# Substitutions in an antibody Fv directed at DNA polymerase V

The target is DNA polymerase V from Pantoea, possibly a single domain of it: MLRECEKEVAFRNAIRRDAKGRCTVMTVDFVQELAKLNWHFTLKEANRWVEIYICTFRDVSTKEGEERTFQVFSPSGSV

The starting heavy (HC) and light (LC) variable domains, each numbered sequentially: VH: QVQLQQSGAELVRPGTSVKISCKASGYEFGYQNAGWVKQRPGHGLEWIGDIDIGDDETNYNEKFKGKATLTADTSSSTAYMQLSSLTSEDSAVYFCATADVIDFYWGQGTTLTVSS VL: DIQMTQSSSSFSVSLGDRTTITCKASEDIDYKLAWFQQKPGNAPRLLISGASSLQTGVPSRFSGSGSGKDYTLSITSLQTEDVATYYCQQFKKRQPTFGGGTKLEIK

Here is the predicted structure of the unmutated complex.
Amino acid sequence: MLRECEKEVAFRNAIRRDAKGRCTVMTVDFVQELAKLNWHFTLKEANRWVEIYICTFRDVSTKEGEERTFQVFSPSGSV
Amino acid sequence: QVQLQQSGAELVRPGTSVKISCKASGYEFGYQNAGWVKQRPGHGLEWIGDIDIGDDETNYNEKFKGKATLTADTSSSTAYMQLSSLTSEDSAVYFCATADVIDFYWGQGTTLTVSS
Amino acid sequence: DIQMTQSSSSFSVSLGDRTTITCKASEDIDYKLAWFQQKPGNAPRLLISGASSLQTGVPSRFSGSGSGKDYTLSITSLQTEDVATYYCQQFKKRQPTFGGGTKLEIK
């Protein structure tokens, strides 16, 4: 499997659903899934990867810090 | 594989309304959102608004407030866009789209022609 | 709102040539740029996210680059199936916006 494909697999494996059923990824979970595939990202590296490469999710975190929460984003502007 | 099927082409008169549907199938994670895009012939893409299917929460591009109304029917996995007070400026191809993980899935488009 | 400008509305190109399409944002978008391909009668197709990351199934003759406000899509060794309109899109702000599109035509 190509290295970028493994990061996408880790992202998919980190998906959880919120109370409304919306797909959500927490950076802590994404880092743990990456580590299962031998990708050892810091929280900062994982957040940067999501922000750049996952154009379908947006940061919806309510707290400051590197433990972020990303949620699938409707195709036009909300968050 | 996610598929979005839109309702067929519409030819309507100015001042009327039209309702375009977008039915989703093939979701692994379920139909969670629908966005709508306007494409005028020979022009770019313009985002109209979106709806969260689970709670019907809507968000509109300011330019389309009062023009477009977005609704959804969770039981049939169908999103709707109603366009009101139609003018020739509303003649366009309209796409629905959904964000799913790392990609966007798009309907085939619905051509609307508003003609005197 | 962030405006996305594609300065050329169309290019006439020859098969096998290298082609570059440009996109300029009204403010720094920090690589949060996607490229879409649309053939007549079809919906758009996502080619590139993160300014440079090819989606699965996109031929390696496509590449993206740029930073800040200025981004490019390059196609090496142009093929007949690459004749399409190409749109850039920013996803830095909550509301994404698109460029006006650049149509590739065969000479």

All structures and binding effects described here are computed predictions, not measurements.

(1) The first trial puts tyrosine in place of HC Asn33 and arginine in place of LC Lys92. Predicted affinity is essentially unaltered. The asparagine in CDR-H1 only grazes target residues Val72 to Pro75, whereas the tyrosine rests against Phe73, to no evident benefit. LC position 92 makes no lasting contact in either form. The starting design remains the parent sequence.

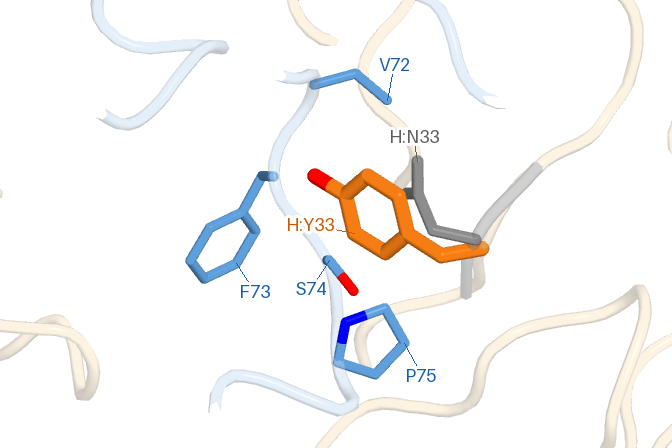
Tyrosine (orange) in place of HC Asn33 (gray), with target Val72 to Pro75 (blue). In every panel, a dashed line is a polar contact in that particular model; the text goes by what most predictions agree on, which may be fewer bonds.

(2) Serines in place of HC Asp52 and Asp55, with phenylalanine in place of LC Tyr31, make for a binder predicted to be about unchanged. The CDR-H2 salt bridges to target Arg22 and Lys20 disappear, although HC Ser55 forms a backbone hydrogen bond with Lys20. LC position 31 loosens against target Ile52. The two salt bridges thus appear dispensable here, and the parent sequence stays.

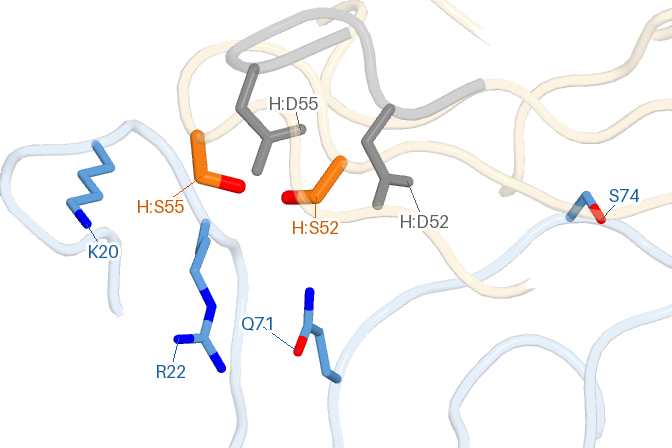
Serines in place of HC Asp52 and Asp55, with target Lys20, Arg22, Gln71 and Ser74.

(3) Asparagine in place of HC Asp50, tryptophan in place of LC Lys32 and asparagine in place of LC Phe91 bring a predicted impairment. Previously, LC Lys32 lay against target Glu51 and LC Phe91 against Ile52 and Cys55, while HC Asp50 hardly reached the target. The variant cannot be placed reliably, so lost hydrophobic packing is only a possible cause. It is discarded.

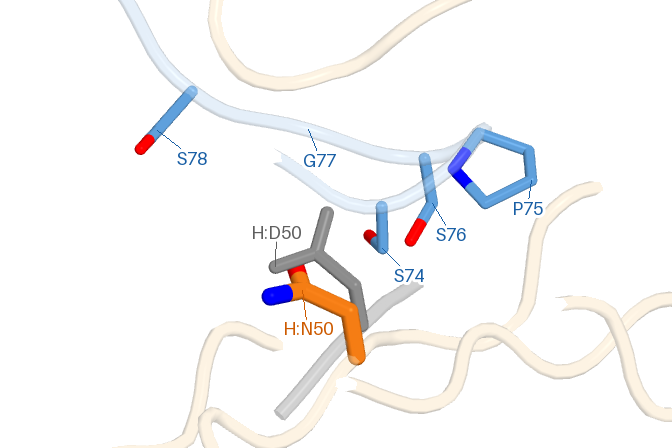
Asparagine in place of HC Asp50, with target Ser74 to Ser78.

(4) With isoleucine in place of HC Val101 and tyrosine in place of LC Gly50, modelled affinity is compromised. In the parent sequence, which is retained, the valine nestles among target Phe11, Arg12 and Ile15, and the glycine shares a backbone hydrogen bond with target Ile52. So close an approach may leave no room for a ring, but no dependable structure confirms this.

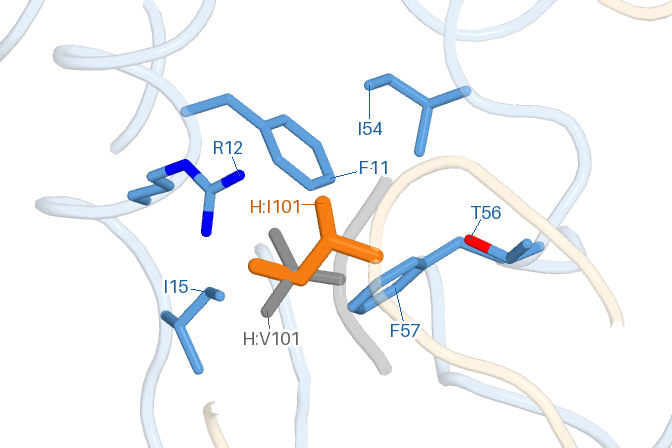
Isoleucine in place of HC Val101, with target Phe11, Arg12, Ile15 and Thr56.

(5) Serine in place of LC Gly50 and leucine in place of LC Phe91 are expected to make for a comparable binder. The serine still hydrogen-bonds to the backbone of target Ile52, while the leucine gives up packing against Ile52 and Cys55. LC contacts with target Arg48 and Tyr53 also lapse, perhaps offset by a new salt bridge from HC Asp55 to target Arg22. Neither substitution is kept.

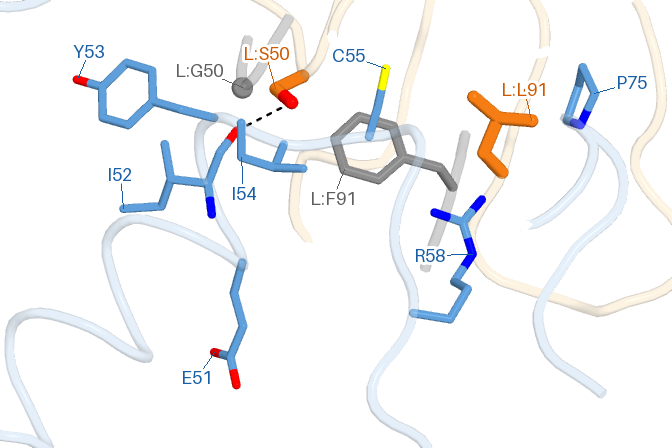
Leucine in place of LC Phe91 and serine in place of LC Gly50, with target Ile52, Cys55 and Arg58.

(6) Leucine in place of HC Val101, arginine in place of LC Lys32 and tyrosine in place of LC Phe91 give a predicted improvement. The arginine, though still near the positive target Arg48, forms a salt bridge with Glu51 and touches Ile52. The tyrosine preserves the ring's packing and adds a hydrogen bond to the backbone of target Ile52. The leucine keeps the backbone bond to target Thr56 but loses Phe11 and Ile15. The new polar contacts plausibly explain the gain, although none is tested alone. All three substitutions enter the parent sequence.

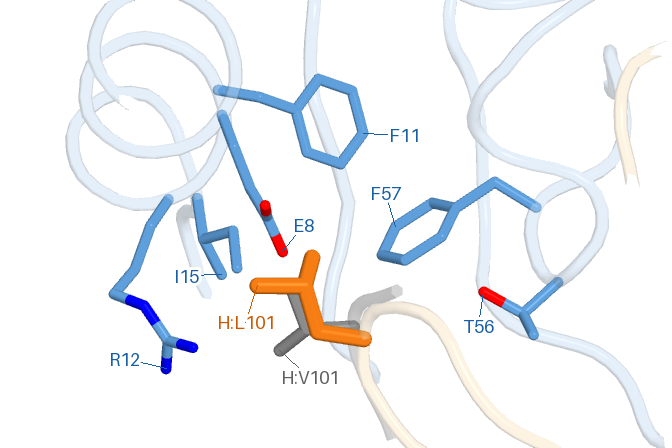
Leucine in place of HC Val101, with target Phe11, Arg12, Ile15 and Thr56.

(7) For phenylalanine in place of HC Gly35 and tyrosines in place of HC Phe104 and LC Arg32, computed affinity is severely compromised. No trustworthy complex emerges. Removing the arginine forfeits its salt bridge with target Glu51, and the HC substitutions may crowd the region around target Ser74, which the glycine skirted and HC Phe104 touched. The parent sequence stands.

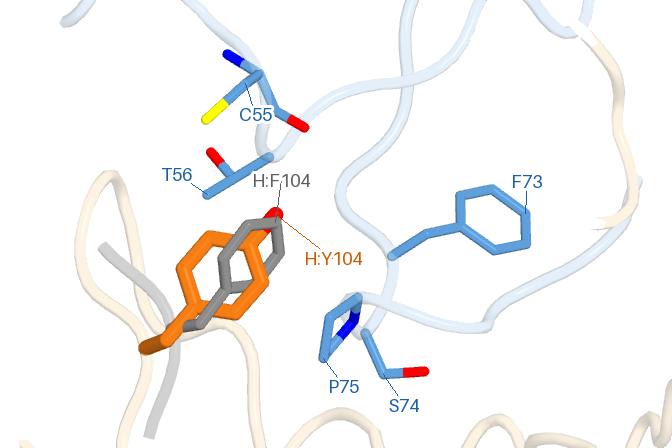
Tyrosine in place of HC Phe104, overlaid on the earlier pose, with target Cys55, Thr56, Ser74 and Pro75.

(8) Glutamine in place of HC Asp52, proline in place of LC Arg32 and leucine in place of LC Ser53 make for a worse binder in the model. The Fv shifts, with the glutamine hydrogen-bonding to target Gln71 and the leucine meeting target Glu4 and Tyr53. Salt bridges to target Arg22 and Glu51 are lost. Since trial 2 tolerated losing the former, the proline is the likelier cause. Nothing is carried forward.

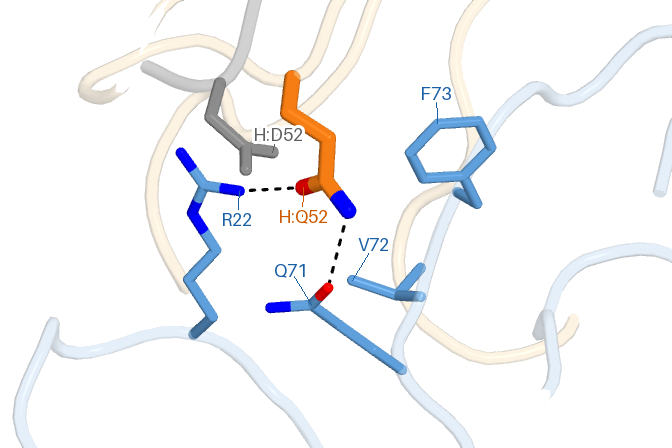
Glutamine in place of HC Asp52, with target Arg22, Gln71 and Phe73.

(9) Aspartate in place of HC Gly30 and tyrosine in place of HC Phe104 amount to a predicted impairment. The aspartate turns a marginal contact with target Arg17 into a salt bridge, and the tyrosine keeps most of the former packing while bonding to the backbone of target Cys55. These contacts do not explain the decline, though burying a hydroxyl may carry a cost. Both substitutions are dropped.

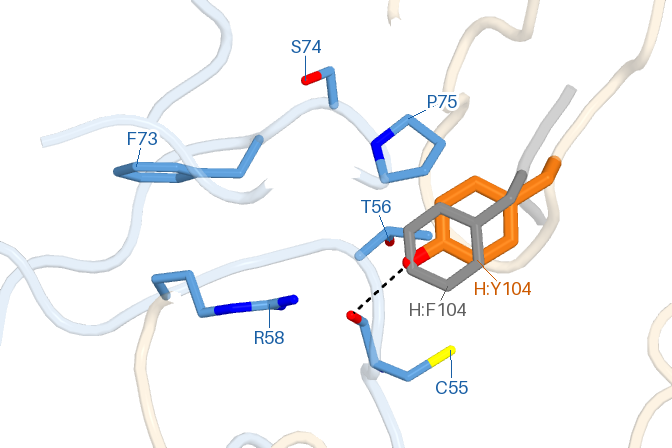
Tyrosine in place of HC Phe104, with target Cys55, Thr56 and Pro75.

(10) With asparagines in place of HC Gly30 and LC Gln55, and glycine in place of LC Tyr91, expected affinity falls sharply. Of the replaced residues, only the tyrosine engaged the target firmly, at Ile52 and Cys55. Its removal is the natural suspect, although the variant's binding geometry is unresolved. The parent sequence is kept.

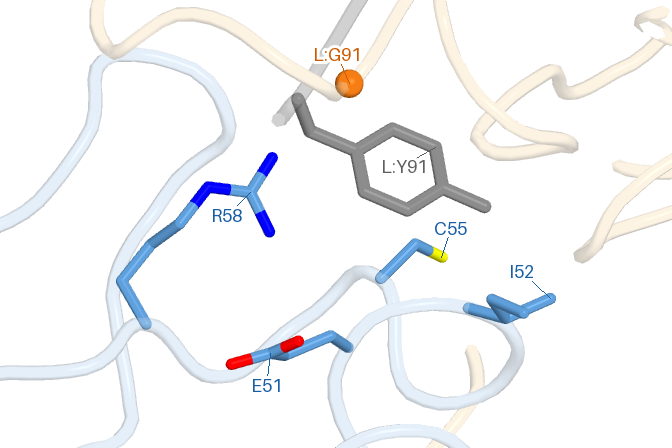
Glycine in place of LC Tyr91, with target Glu51, Ile52, Cys55 and Arg58.

(11) Asparagine in place of HC Gln32, valine in place of HC Leu101 and leucine in place of LC Gln55 make for a binder of similar predicted strength. The shorter amide loses its hydrogen bond to target Cys23, the valine regains target Phe11 and Ile15, and LC position 55 stays out of steady contact. Either valine or leucine therefore seems acceptable at HC position 101. The parent sequence is unchanged.

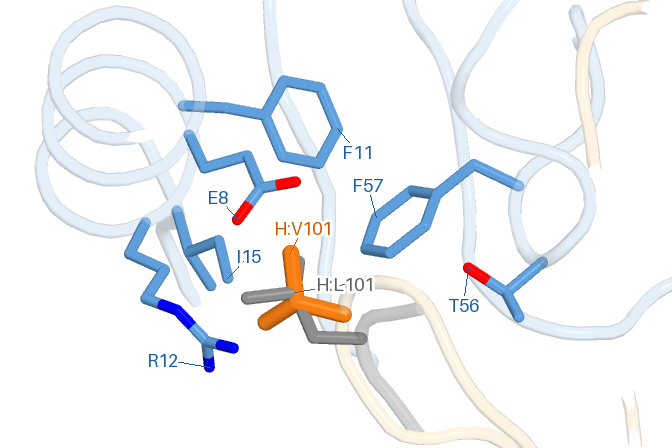
Valine in place of HC Leu101, with target Phe11, Arg12, Ile15 and Thr56.

(12) Valine in place of HC Asn59, threonine in place of HC Ile102 and leucine in place of LC Gly50 produce a large predicted impairment. Without a credible structure, the reasons are conjectural. Valine cannot reproduce the asparagine's hydrogen bond to target Ser78, threonine offers less hydrophobic surface near target Ile54, and leucine adds bulk beside target Ile52, as tyrosine did in trial 4. The variant is set aside.

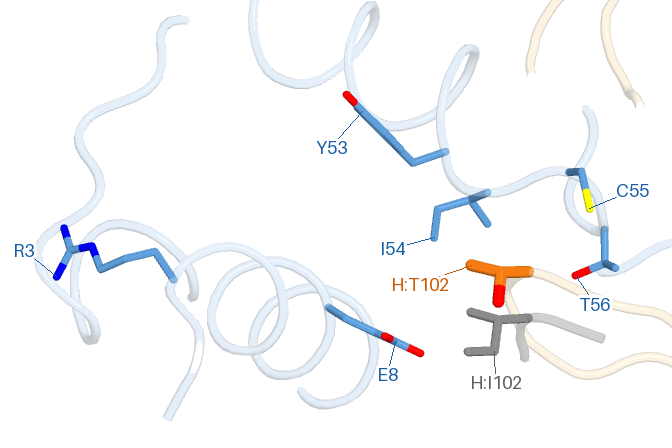
Threonine in place of HC Ile102, with target Glu8, Ile54 and Thr56.

(13) For leucine in place of HC Gly54, methionine in place of LC Ser53 and arginine in place of LC Lys92, modelled affinity is improved. The leucine lies against target Arg22 and the methionine against target Tyr53, where their predecessors made little or no contact. The arginine remains unengaged, so added nonpolar packing from CDR-H2 and CDR-L2 is the more plausible source of the gain. This variant becomes the parent sequence.

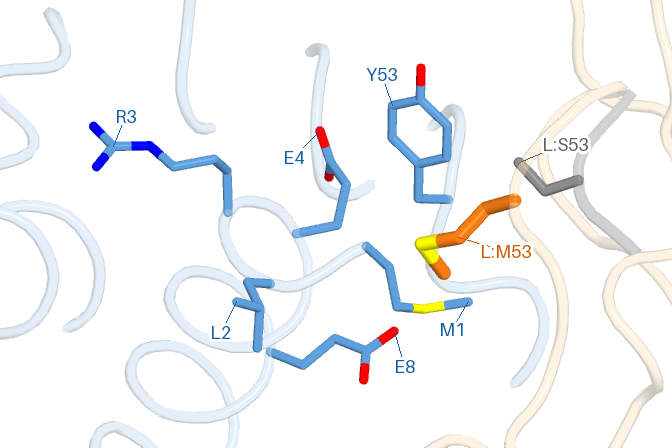
Methionine in place of LC Ser53, with target Glu4, Glu8 and Tyr53.

(14) Arginine in place of HC Gly35, aspartate in place of LC Ser49 and lysine in place of LC Arg94 are predicted to make for a far worse binder. The new arginine sits close to target Arg58, where repulsion is likely. Hydrogen bonds from LC positions 49 and 50 to the target backbone at Tyr53 and Ile52 vanish. The lysine's new bonds to target Pro75 and Gly77 evidently do not compensate, and the set is rejected.

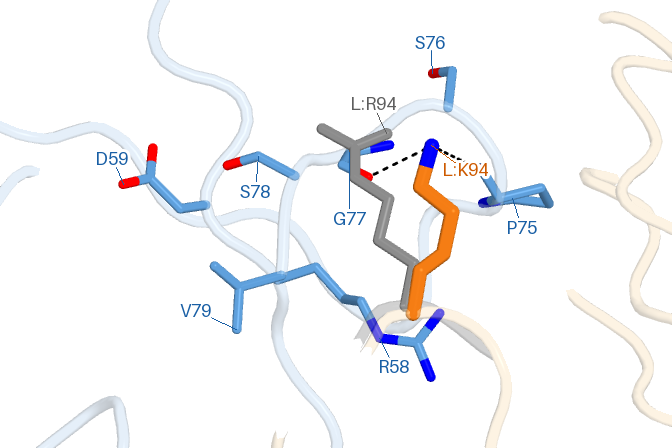
Lysine in place of LC Arg94, with target Arg58, Pro75 and Gly77.

(15) Leucines in place of HC Phe104 and LC Tyr31 yield a computed improvement. LC Leu31 maintains the packing against target Ile52, whereas HC Leu104 relinquishes target Cys55, Thr56 and Phe73. Its CDR-H3 neighbours gain instead: HC Leu101 reaches target Cys23, and target Arg12 acquires packing from HC Ile102 and a salt bridge from HC Asp103. The smaller side chain may let the loop settle more favorably, although the two substitutions are not separated. Both join the parent sequence.

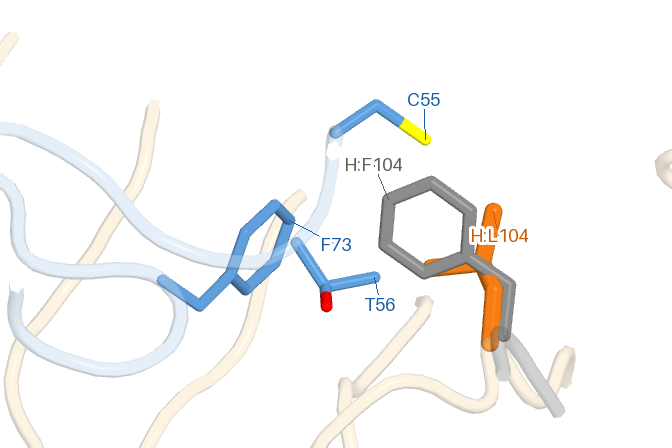
Leucine in place of HC Phe104, with target Cys55, Thr56 and Phe73.

(16) With tyrosine in place of HC Asn33 and glycine in place of LC Pro96, predicted affinity is compromised. The tyrosine extends packing from target Phe73 to Ser74, and the glycine gains a backbone bond with target Gly77. However, HC Asp50 loses its salt bridge to target Arg58, and HC Asp52 and Asn59 leave target Pro75. As this tyrosine was tolerated in trial 1, the proline may matter by stiffening CDR-L3, despite lacking steady contact itself. Neither substitution is adopted.

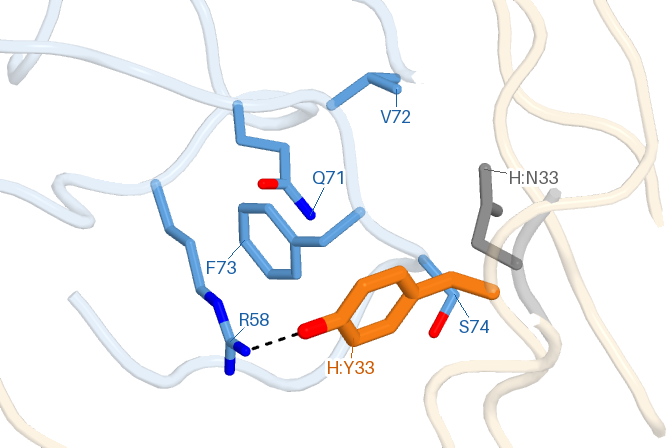
Tyrosine in place of HC Asn33, with target Arg58, Phe73 and Ser74.

(17) Tyrosine in place of HC Asn33 and glycine in place of LC Pro96, now with arginine in place of LC Gln55, again make for a worse predicted binder. Unlike the glutamine, the arginine reaches target Glu8 and forms a salt bridge. Yet the Fv shifts, and HC Asp50 and Asp52 again lose target Arg58 and Pro75. An extra ion pair apparently cannot offset the disturbance, and the parent sequence stands.

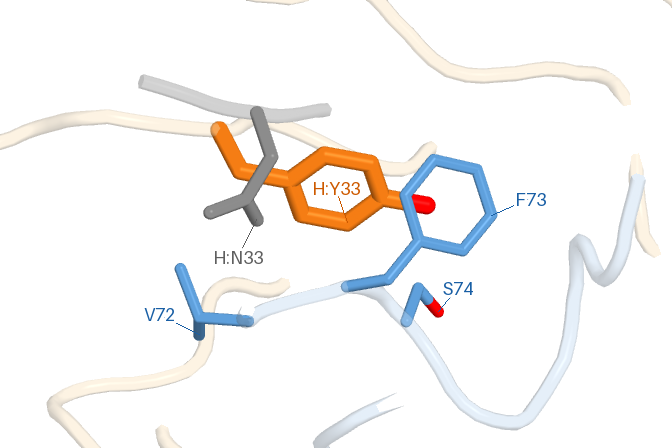
Tyrosine in place of HC Asn33, with target Val72, Phe73 and Ser74.

The best design combines the substitutions of trials 6, 13 and 15, has a confidently modelled interface, and is predicted to bind far better than the start: VH: QVQLQQSGAELVRPGTSVKISCKASGYEFGYQNAGWVKQRPGHGLEWIGDIDILDDETNYNEKFKGKATLTADTSSSTAYMQLSSLTSEDSAVYFCATADLIDLYWGQGTTLTVSS VL: DIQMTQSSSSFSVSLGDRTTITCKASEDIDLRLAWFQQKPGNAPRLLISGASMLQTGVPSRFSGSGSGKDYTLSITSLQTEDVATYYCQQYRKRQPTFGGGTKLEIK

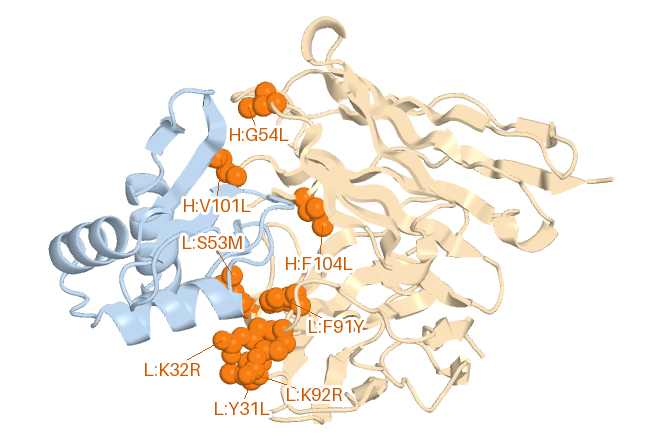
The final complex, with the target pale blue, the binder pale orange and the substituted side chains as orange spheres.

On the light chain, the predictions favor a close fit to target Glu51 through Cys55. This means arginine at LC 32 to pair with Glu51, tyrosine at LC 91 to bond to Ile52 and cover Cys55, and hydrophobic side chains at LC 31 and 53. Small residues at LC 49 and 50 preserve the hydrogen bonds to the target backbone.

On the heavy chain, they favor aliphatic residues at HC 101 and 102 against the target surface around Phe11, Ile15 and Ile54, with HC Asp103 pairing with target Arg12 and leucine at HC 104. Acidic CDR-H2 residues and HC Leu54 complement target Lys20, Arg22 and Arg58, although not every salt bridge there appears necessary.

The predictions disfavor bulk at HC 35 or LC 50, tyrosine at HC 104, asparagine or glycine at LC 91, loss of the positive charge at LC 32, and glycine at LC 96. Each of these cautions is inferred from substitutions made in combination.